Nanobody design against translation elongation factor EFTu/EF1A C-terminal domain-containing protein

The target is the translation elongation factor EFTu/EF1A C-terminal domain-containing protein from Micrococcales.

Target sequence: MAFGPRDARIRFLTAHEGGRETTPVSGVRSQIELGDFQTSCIVESADGRAELPLGQNVEVQITVLFEEWAGAAFMEAQNVRLYEGAKLVATGTFLDVQSRRADGPSATR

Starting nanobody, numbered sequentially along the chain: QVQLVESGGGLVQAEGSLRLSCLVSGDISNVVYMGWYRQAPGKQREFVARIWNNGRLTYADSVRGRFTISKDNSKKTLYLQMGSLQPEDTAVYYCRLRNIDDYWGQGTQVTVSS

Structure prediction before any mutation:
Amino acid sequence: MAFGPRDARIRFLTAHEGGRETTPVSGVRSQIELGDFQTSCIVESADGRAELPLGQNVEVQITVLFEEWAGAAFMEAQNVRLYEGAKLVATGTFLDVQSRRADGPSATR
Amino acid sequence: QVQLVESGGGLVQAEGSLRLSCLVSGDISNVVYMGWYRQAPGKQREFVARIWNNGRLTYADSVRGRFTISKDNSKKTLYLQMGSLQPEDTAVYYCRLRNIDDYWGQGTQVTVSS
């Protein structure tokens, strides 16, 4: 089952910073850190552009695939850390976070 | 294991309307989104509209307010209603289905005469 999309502002690390050597395309598959666990996600540009430039803040939509229990952790996450294998490739924040306790089981109130 | 077939393209006069359809065959579980893209001669393929698995809609600025994406799950069909068409909308329009994999249709030609 897919969870999201969630809006985020992220920056892909440059190769000099230890990130990707090449510019990712919109729709790139990555691993998102959720506590001590990583799971597959898809990262799309928010404005429909074909590429997600390295070293710049970009707005994206992130969707997590598969695991039911990962979905809950994903919906509560405040920070974005994306990996490809052991390599950290992007960092950022979710834009729909209002406070530390805002998104619990009673998110409407 | 997923196939997409577009239809509904054709020749239409400026300010006219057209409705594209995309018939999906295969398993549509775990879909992240479906969408429409277009490619005009000599240009790169560009995003047009996307409908996410939670029902959220996203549009390119160039079509916002003129185009409407929708789907009918019982018919496994994605639609693009195109209104106020202009010659600049002339392109081959492609249906896309994204799950863990990435599926594209063969495209349907839309030509808008001035």
């Amino acid at each position: 089952m897919a969870f999201g999309p969630r809006d985020a502002r992220i920056r892909f690390l440059t190769a000099h910073e230890g990130g990707r050597e090449t510019t990712p395309v919109s729709g790139v598959r990555s691993q998102i850190e959720l506590g001590d666990f990583q799971t597959s996600c898809i990262v799309e540009s928010a404005d429909g552009r074909a590429e997600l430039p390295l070293g710049q803040n970009v707005e994206v939509q992130i969707t997590v695939l598969f695991e039911e229990w990962a979905g809950a952790a994903f919906m509560e996450a405040q920070n974005v850390r994306l990996y490809e294998g052991a390599k950290l490739v992007a960092t950022g924040t979710f834009l729909d976070v209002q406070s530390r306790r805002a998104d619990g089981p009673s998110a409407t109130r | 294991q997923v196939q997409l077939v577009e239809s509904g393209g054709g020749l239409v006069q400026a300010e006219g309307s057209l409705r594209l359809s995309c018939l999906v065959s295969g398993d549509i579980s775990n879909v992240v989104y479906m969408g429409w893209y277009r490619q005009a001669p000599g240009k790169q393929r560009e995003f047009v509209a996307r409908i996410w698995n939670n029902g959220r809609l996203t549009y390119a600025d160039s079509v916002r307010g003129r185009f409407t994406i929708s789907k009918d799950n019982s018919k496994k069909t994605l639609y693009l209603q195109m209104g106020s068409l202009q010659p600049e909308d002339t392109a081959v329009y492609y249906c896309r289905l994204r799950n863990i994999d990435d599926y594209w249709g063969q495209g349907t030609q839309v030509t808008v005469s001035s």

All structures and binding outcomes described here are computed predictions, not measurements.

1. R98H, in the binder's CDR3, is predicted to impair binding severely. In the starting design, Arg98 hydrogen bonds to the backbone of target Gly27 and packs against target Ile42. With histidine, the complex has no reliable pose, so new contacts cannot be assigned. Histidine is shorter and mostly uncharged, and probably cannot supply the reach of arginine. The starting sequence remains the working design.

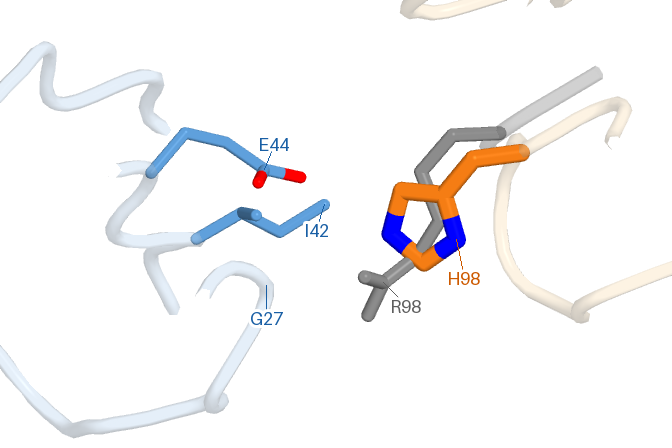
R98H beside target Gly27, Ile42 and Glu44, with the old side chain in gray, the new one in orange and target residues in blue. Here and below, any dashes link polar atoms that lie close in one sampled model; some don't hold up in repeat predictions, and the text doesn't count them.

2. With Y33E, in CDR1, the modelled interface deteriorates sharply. Binder Tyr33 lies against Glu44, on a target strand, and hydrogen bonds to it. The variant cannot be placed on the target with confidence. A likely cause is that it trades an aromatic ring for a negative charge next to another negative charge. Tyr33 stays.

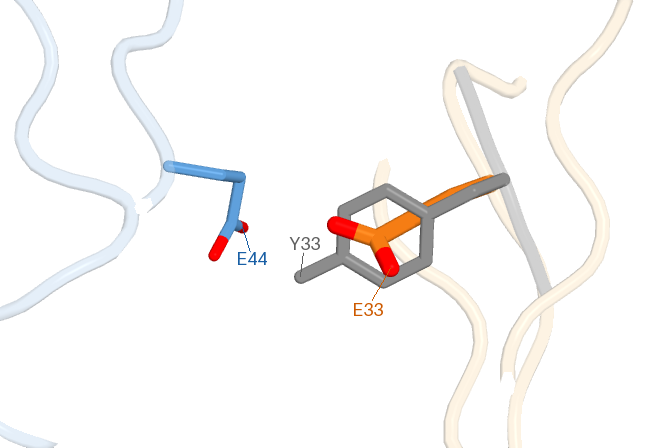
Y33E near target Glu44, with the variant laid onto the earlier design's pose.

3. N54W, in CDR2, gives a large predicted loss. Binder Asn54 only grazes Gly4 and Pro5 in the target's N-terminal loop, and the tryptophan variant yields no dependable binding mode. Such light contact does little to explain the result, though the indole may be too bulky to fit beside the loop. The mutation is dropped.

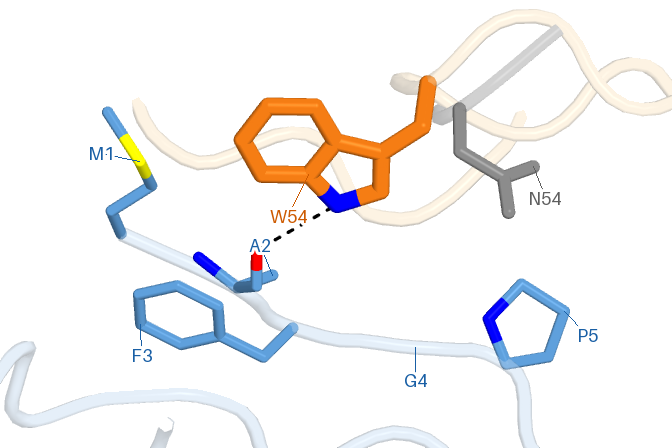
N54W beside target residues Met1 to Pro5.

4. I100A, in CDR3, is predicted to be harmless but brings no gain. Binder Ile100 packs against target Arg29, Leu65 and Phe66. Alanine gives up that packing, while its backbone forms a hydrogen bond to Arg29 and binder Asn30 settles against target Met1. These additions may offset the loss, or isoleucine may have contributed little to begin with. The working design is unchanged.

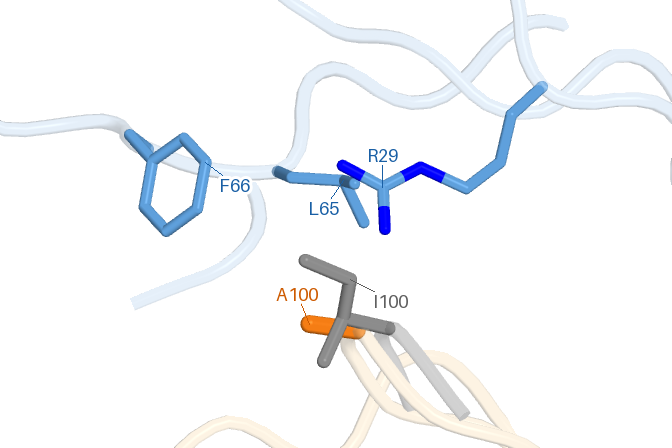
I100A with target Arg29, Leu65 and Phe66.

5. For R98F, predicted affinity is much lower. Phenylalanine removes the side chain that bonds to the backbone of target Gly27 and rests on Ile42, and no trustworthy pose emerges. A hydrophobic ring could in principle cover isoleucine, but it offers neither a hydrogen bond donor nor a charge. Together with the histidine result, this suggests that the site needs arginine's long, flexible chain and cationic tip. Arg98 is retained.

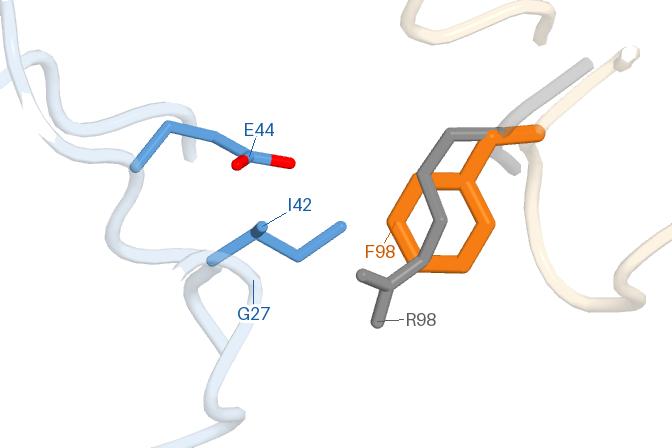
R98F with target Gly27, Ile42 and Glu44.

6. Y33F is predicted to be harmful. The binder's ring still packs against target Glu44, but without the hydroxyl it cannot hydrogen bond to it. Binder Arg96 gains a salt bridge to Glu44, and binder Ile100 loses contact with target Leu65. The loss could reflect the missing bond, the shifts around it, or both. Tyrosine is kept.

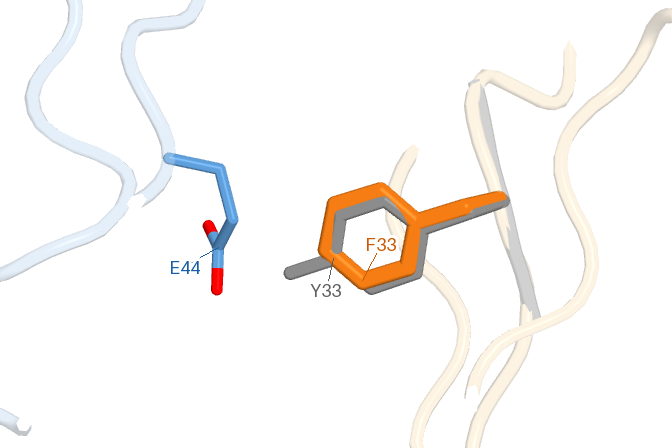
Y33F next to target Glu44.

7. With R96K, at the base of CDR3, the modelled interface improves. Binder Arg96 makes only marginal contact with target Glu44, and Lys96 has no consistent contact with the target at all, so the contacts do not explain the gain. Lysine keeps the positive charge with a smaller head group, which might leave neighboring binder side chains more room. This variant becomes the working design.

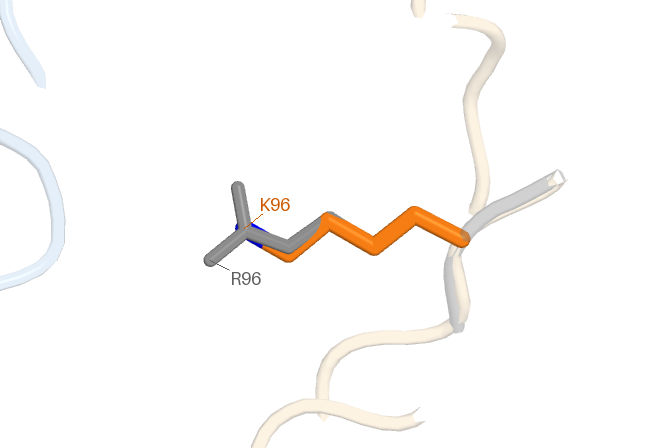
R96K, with the old binder laid onto the new pose and no target residue close enough to be drawn.

8. I100W is predicted to improve binding. In the working design, binder Ile100 packs against target Arg29 and Leu65. Trp100 covers both, extends to Ser40, Ile42 and Phe66, and makes a backbone hydrogen bond to Arg29. Binder Val32 also gains packing on target Leu65, and binder Asp101 forms a salt bridge with Arg29. Alanine made a backbone bond to Arg29 without any predicted gain, so the benefit more likely comes from the broad indole, which suits both a hydrophobic patch and the flank of an arginine. I100W joins R96K in the working design.

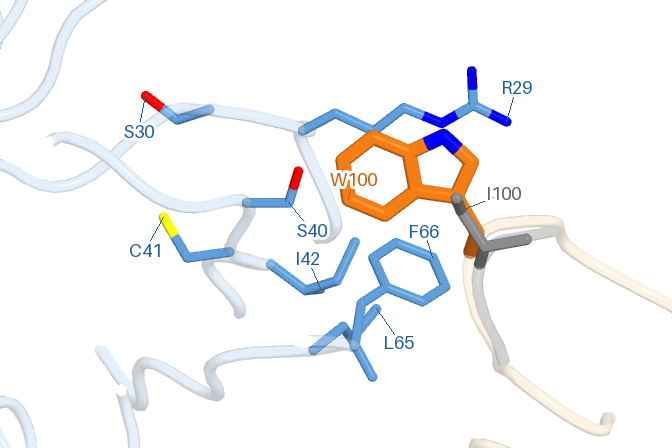
I100W among target Arg29, Ser40, Ile42, Leu65 and Phe66.

9. N53Y, in CDR2, is predicted to be very harmful. Binder Asn53 hydrogen bonds to the backbone of target Ala2. Tyr53 bonds to the backbones of both Ala2 and Gly4 and packs against both residues, so the contacts do not account for the loss. The larger ring may strain CDR2 or the target's N-terminal loop. Asn53 stays, and the variant shows that added contacts need not mean a better prediction.

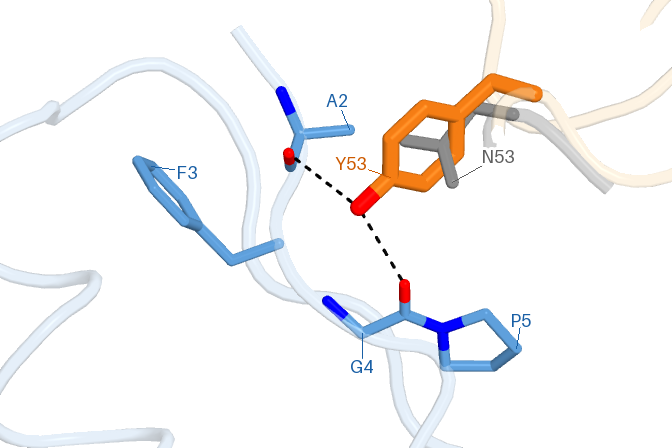
N53Y beside target Ala2, Phe3, Gly4 and Pro5.

10. R98H, now made alongside Lys96 and Trp100, again brings a large predicted loss. Binder Arg98 here bonds to the backbone of target Gly27 and packs against Gly27 and Ile42, although it sits near the like charge of target Arg29. Histidine should ease that repulsion, yet the pose becomes unreliable once more. Arginine's contacts appear to outweigh the cost of its neighbor, and it remains in place.

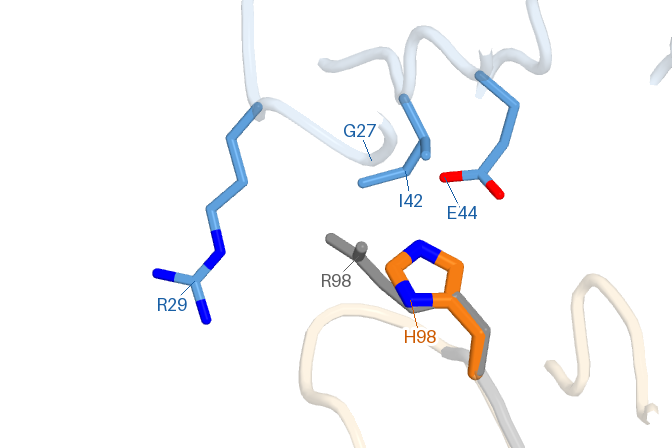
R98H with target Gly27, Arg29, Ile42 and Glu44, with the variant laid onto the earlier design's pose.

11. Y59R, at the end of CDR2, leaves predicted affinity about the same. Binder Tyr59 just brushes Arg109, the target's last residue, and Arg59 finds no lasting partner. The hydrogen bond from binder Asn53 to the backbone of target Ala2 disappears at no evident cost, which suggests that it is dispensable. The mutation is not carried forward.

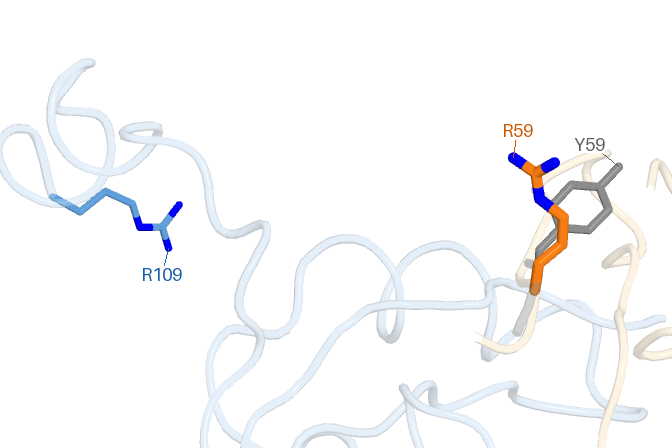
Y59R near target Arg109.

12. L57M, also in CDR2, is predicted to be neutral. Binder Leu57 has only a glancing contact with target Arg109, and methionine makes no steady one. Exchanging hydrophobic side chains at the rim of the interface appears to matter little, and the working design keeps leucine.

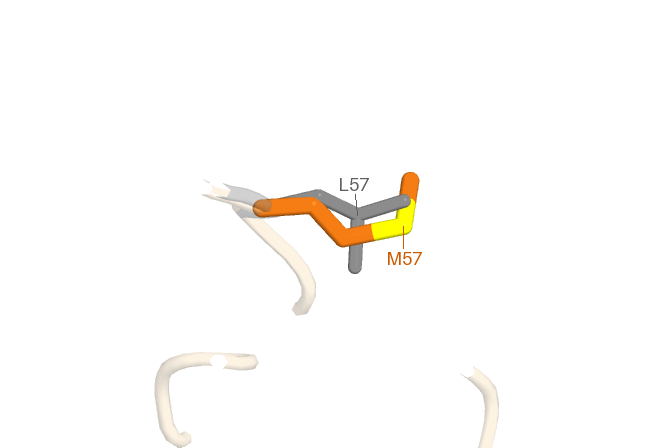
L57M, with no target residue close enough to be drawn.

13. With L57E, the modelled interface is essentially unchanged. Glutamate could in principle pair with target Arg109, which binder Leu57 grazes, but no persistent contact forms. A chain terminus is often mobile and exposed to water, which may make it a poor salt bridge partner. Leu57 is retained.

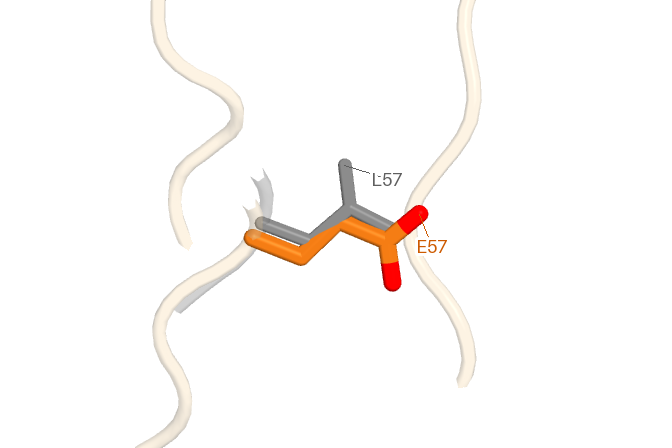
L57E, with no target residue near enough to be shown.

14. W100L is predicted to impair binding. Leucine still packs against target Arg29 and Phe66, but loses tryptophan's contacts with Ser40, Ile42 and Leu65 and the backbone bond to Arg29. Binder Val32 also comes away from Leu65. As with isoleucine, a medium-sized aliphatic side chain seems unable to span this patch, so Trp100 stays.

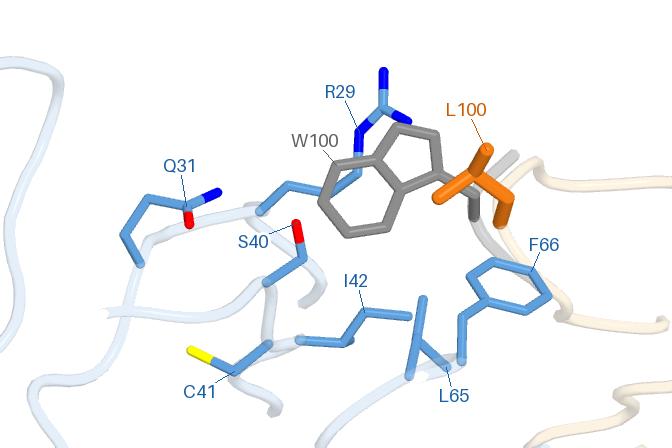
W100L with target Arg29, Ser40, Ile42, Leu65 and Phe66.

15. W52Y, in CDR2, gives a predicted gain. Binder Trp52 packs against target Pro5, Glu44 and Gln61. Tyr52 keeps the packing on Pro5 and Gln61, leaves Glu44 and adds a hydrogen bond to Gln61. Binder Arg50 now packs against Glu44 and hydrogen bonds to Gln61 and the backbone of target Ser45, while the bond from binder Asn53 to target Ala2 is lost. The smaller ring plausibly lets Arg50 settle onto these polar strand residues while contributing a bond of its own. W52Y enters the working design.

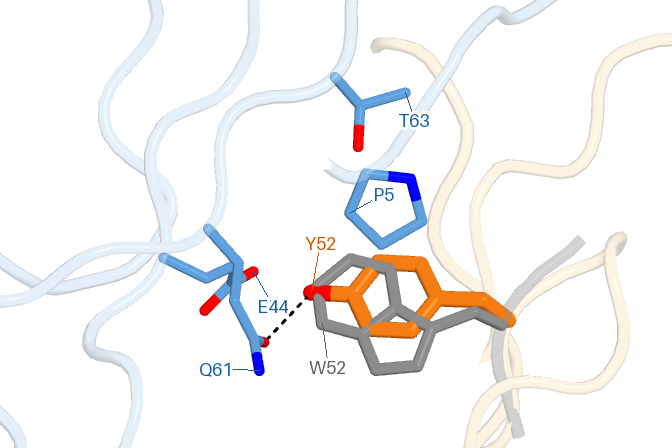
W52Y with target Pro5, Glu44, Gln61 and Thr63.

16. Y33F, repeated in this working design, is predicted to be harmless, with no gain. As in variant 6, the binder's ring stays against target Glu44 and the hydrogen bond goes, but this time no other contacts change. The hydroxyl's value therefore seems to depend on its surroundings. Closer engagement of Glu44 by binder Arg50 might compensate, although the two backgrounds differ at several positions and the cause is not isolated. Tyr33 is kept.

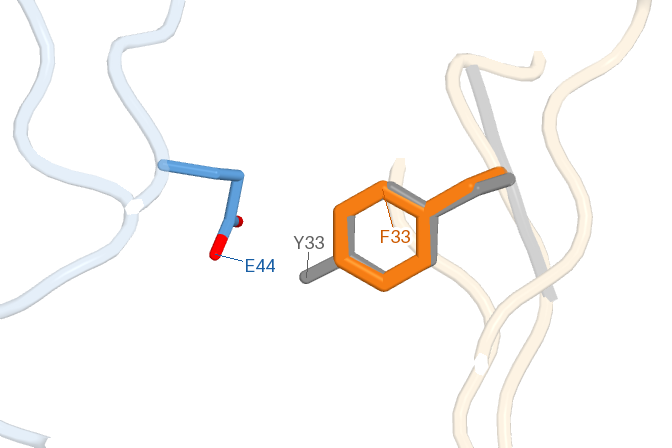
Y33F beside target Glu44.

17. For Y33E in the same working design, predicted affinity is far lower. Binder Glu33 still packs against target Glu44, but the hydrogen bond gives way to a close approach of negative charges. Binder Arg98 also loses its bond and packing to target Gly27, and the salt bridge between binder Asp101 and target Arg29 breaks. Since phenylalanine is tolerated here, repulsion and loss of the ring are likelier causes than the missing hydroxyl. The mutation is not adopted.

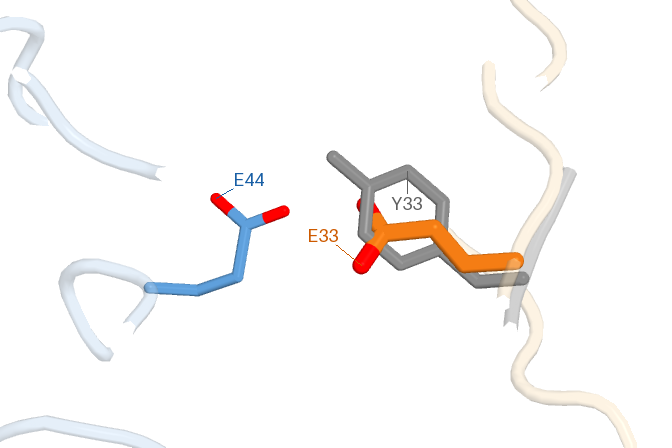
Y33E next to target Glu44.

The best design is variant 15, which carries W52Y/R96K/I100W. It shows a large predicted gain over the starting nanobody, and its interface is modelled with confidence.

Final sequence: QVQLVESGGGLVQAEGSLRLSCLVSGDISNVVYMGWYRQAPGKQREFVARIYNNGRLTYADSVRGRFTISKDNSKKTLYLQMGSLQPEDTAVYYCKLRNWDDYWGQGTQVTVSS

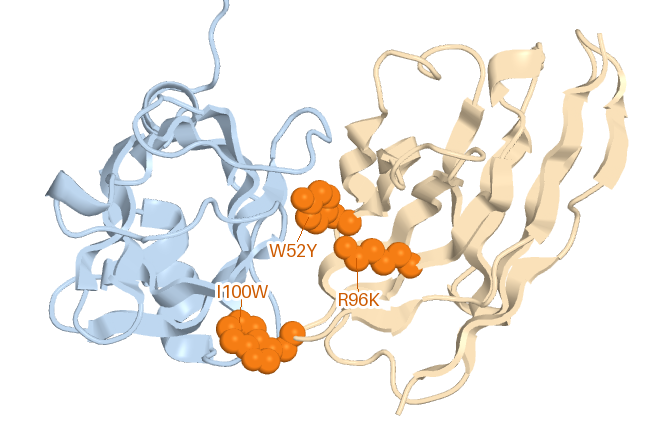
The final complex, with the target in pale blue, the binder in pale orange and the side chains that differ from the start as orange spheres.

The predictions favor a binder that surrounds target Glu44 with positive and aromatic side chains. In the final model, binder Arg50 and Arg98 form salt bridges to it and Tyr33 packs against it. Arg98 also holds target Gly27 and Ile42, and neither ring tried can replace it. Position 33 favors an uncharged aromatic residue, with tyrosine the safer choice. Position 100 favors tryptophan, spread over target Arg29, Ser40, Ile42, Leu65 and Phe66. Position 52 favors tyrosine against target Pro5 and Gln61, and lysine is preferred to arginine at 96 for reasons the contacts leave open.

Binder Arg56 pairs with target Asp7 and binder Asp101 with target Arg29, while binder Val32 covers target Thr63 and Leu65. These binder positions, like Arg50, are not varied, so their importance is inferred from the model alone. Binder positions 57 and 59 tolerate the changes tried but offer no predicted gain. The predictions argue against an acidic side chain at 33, against giving up Arg98, and against bulky aromatics in place of Asn53 or Asn54 beside the target's N-terminal loop.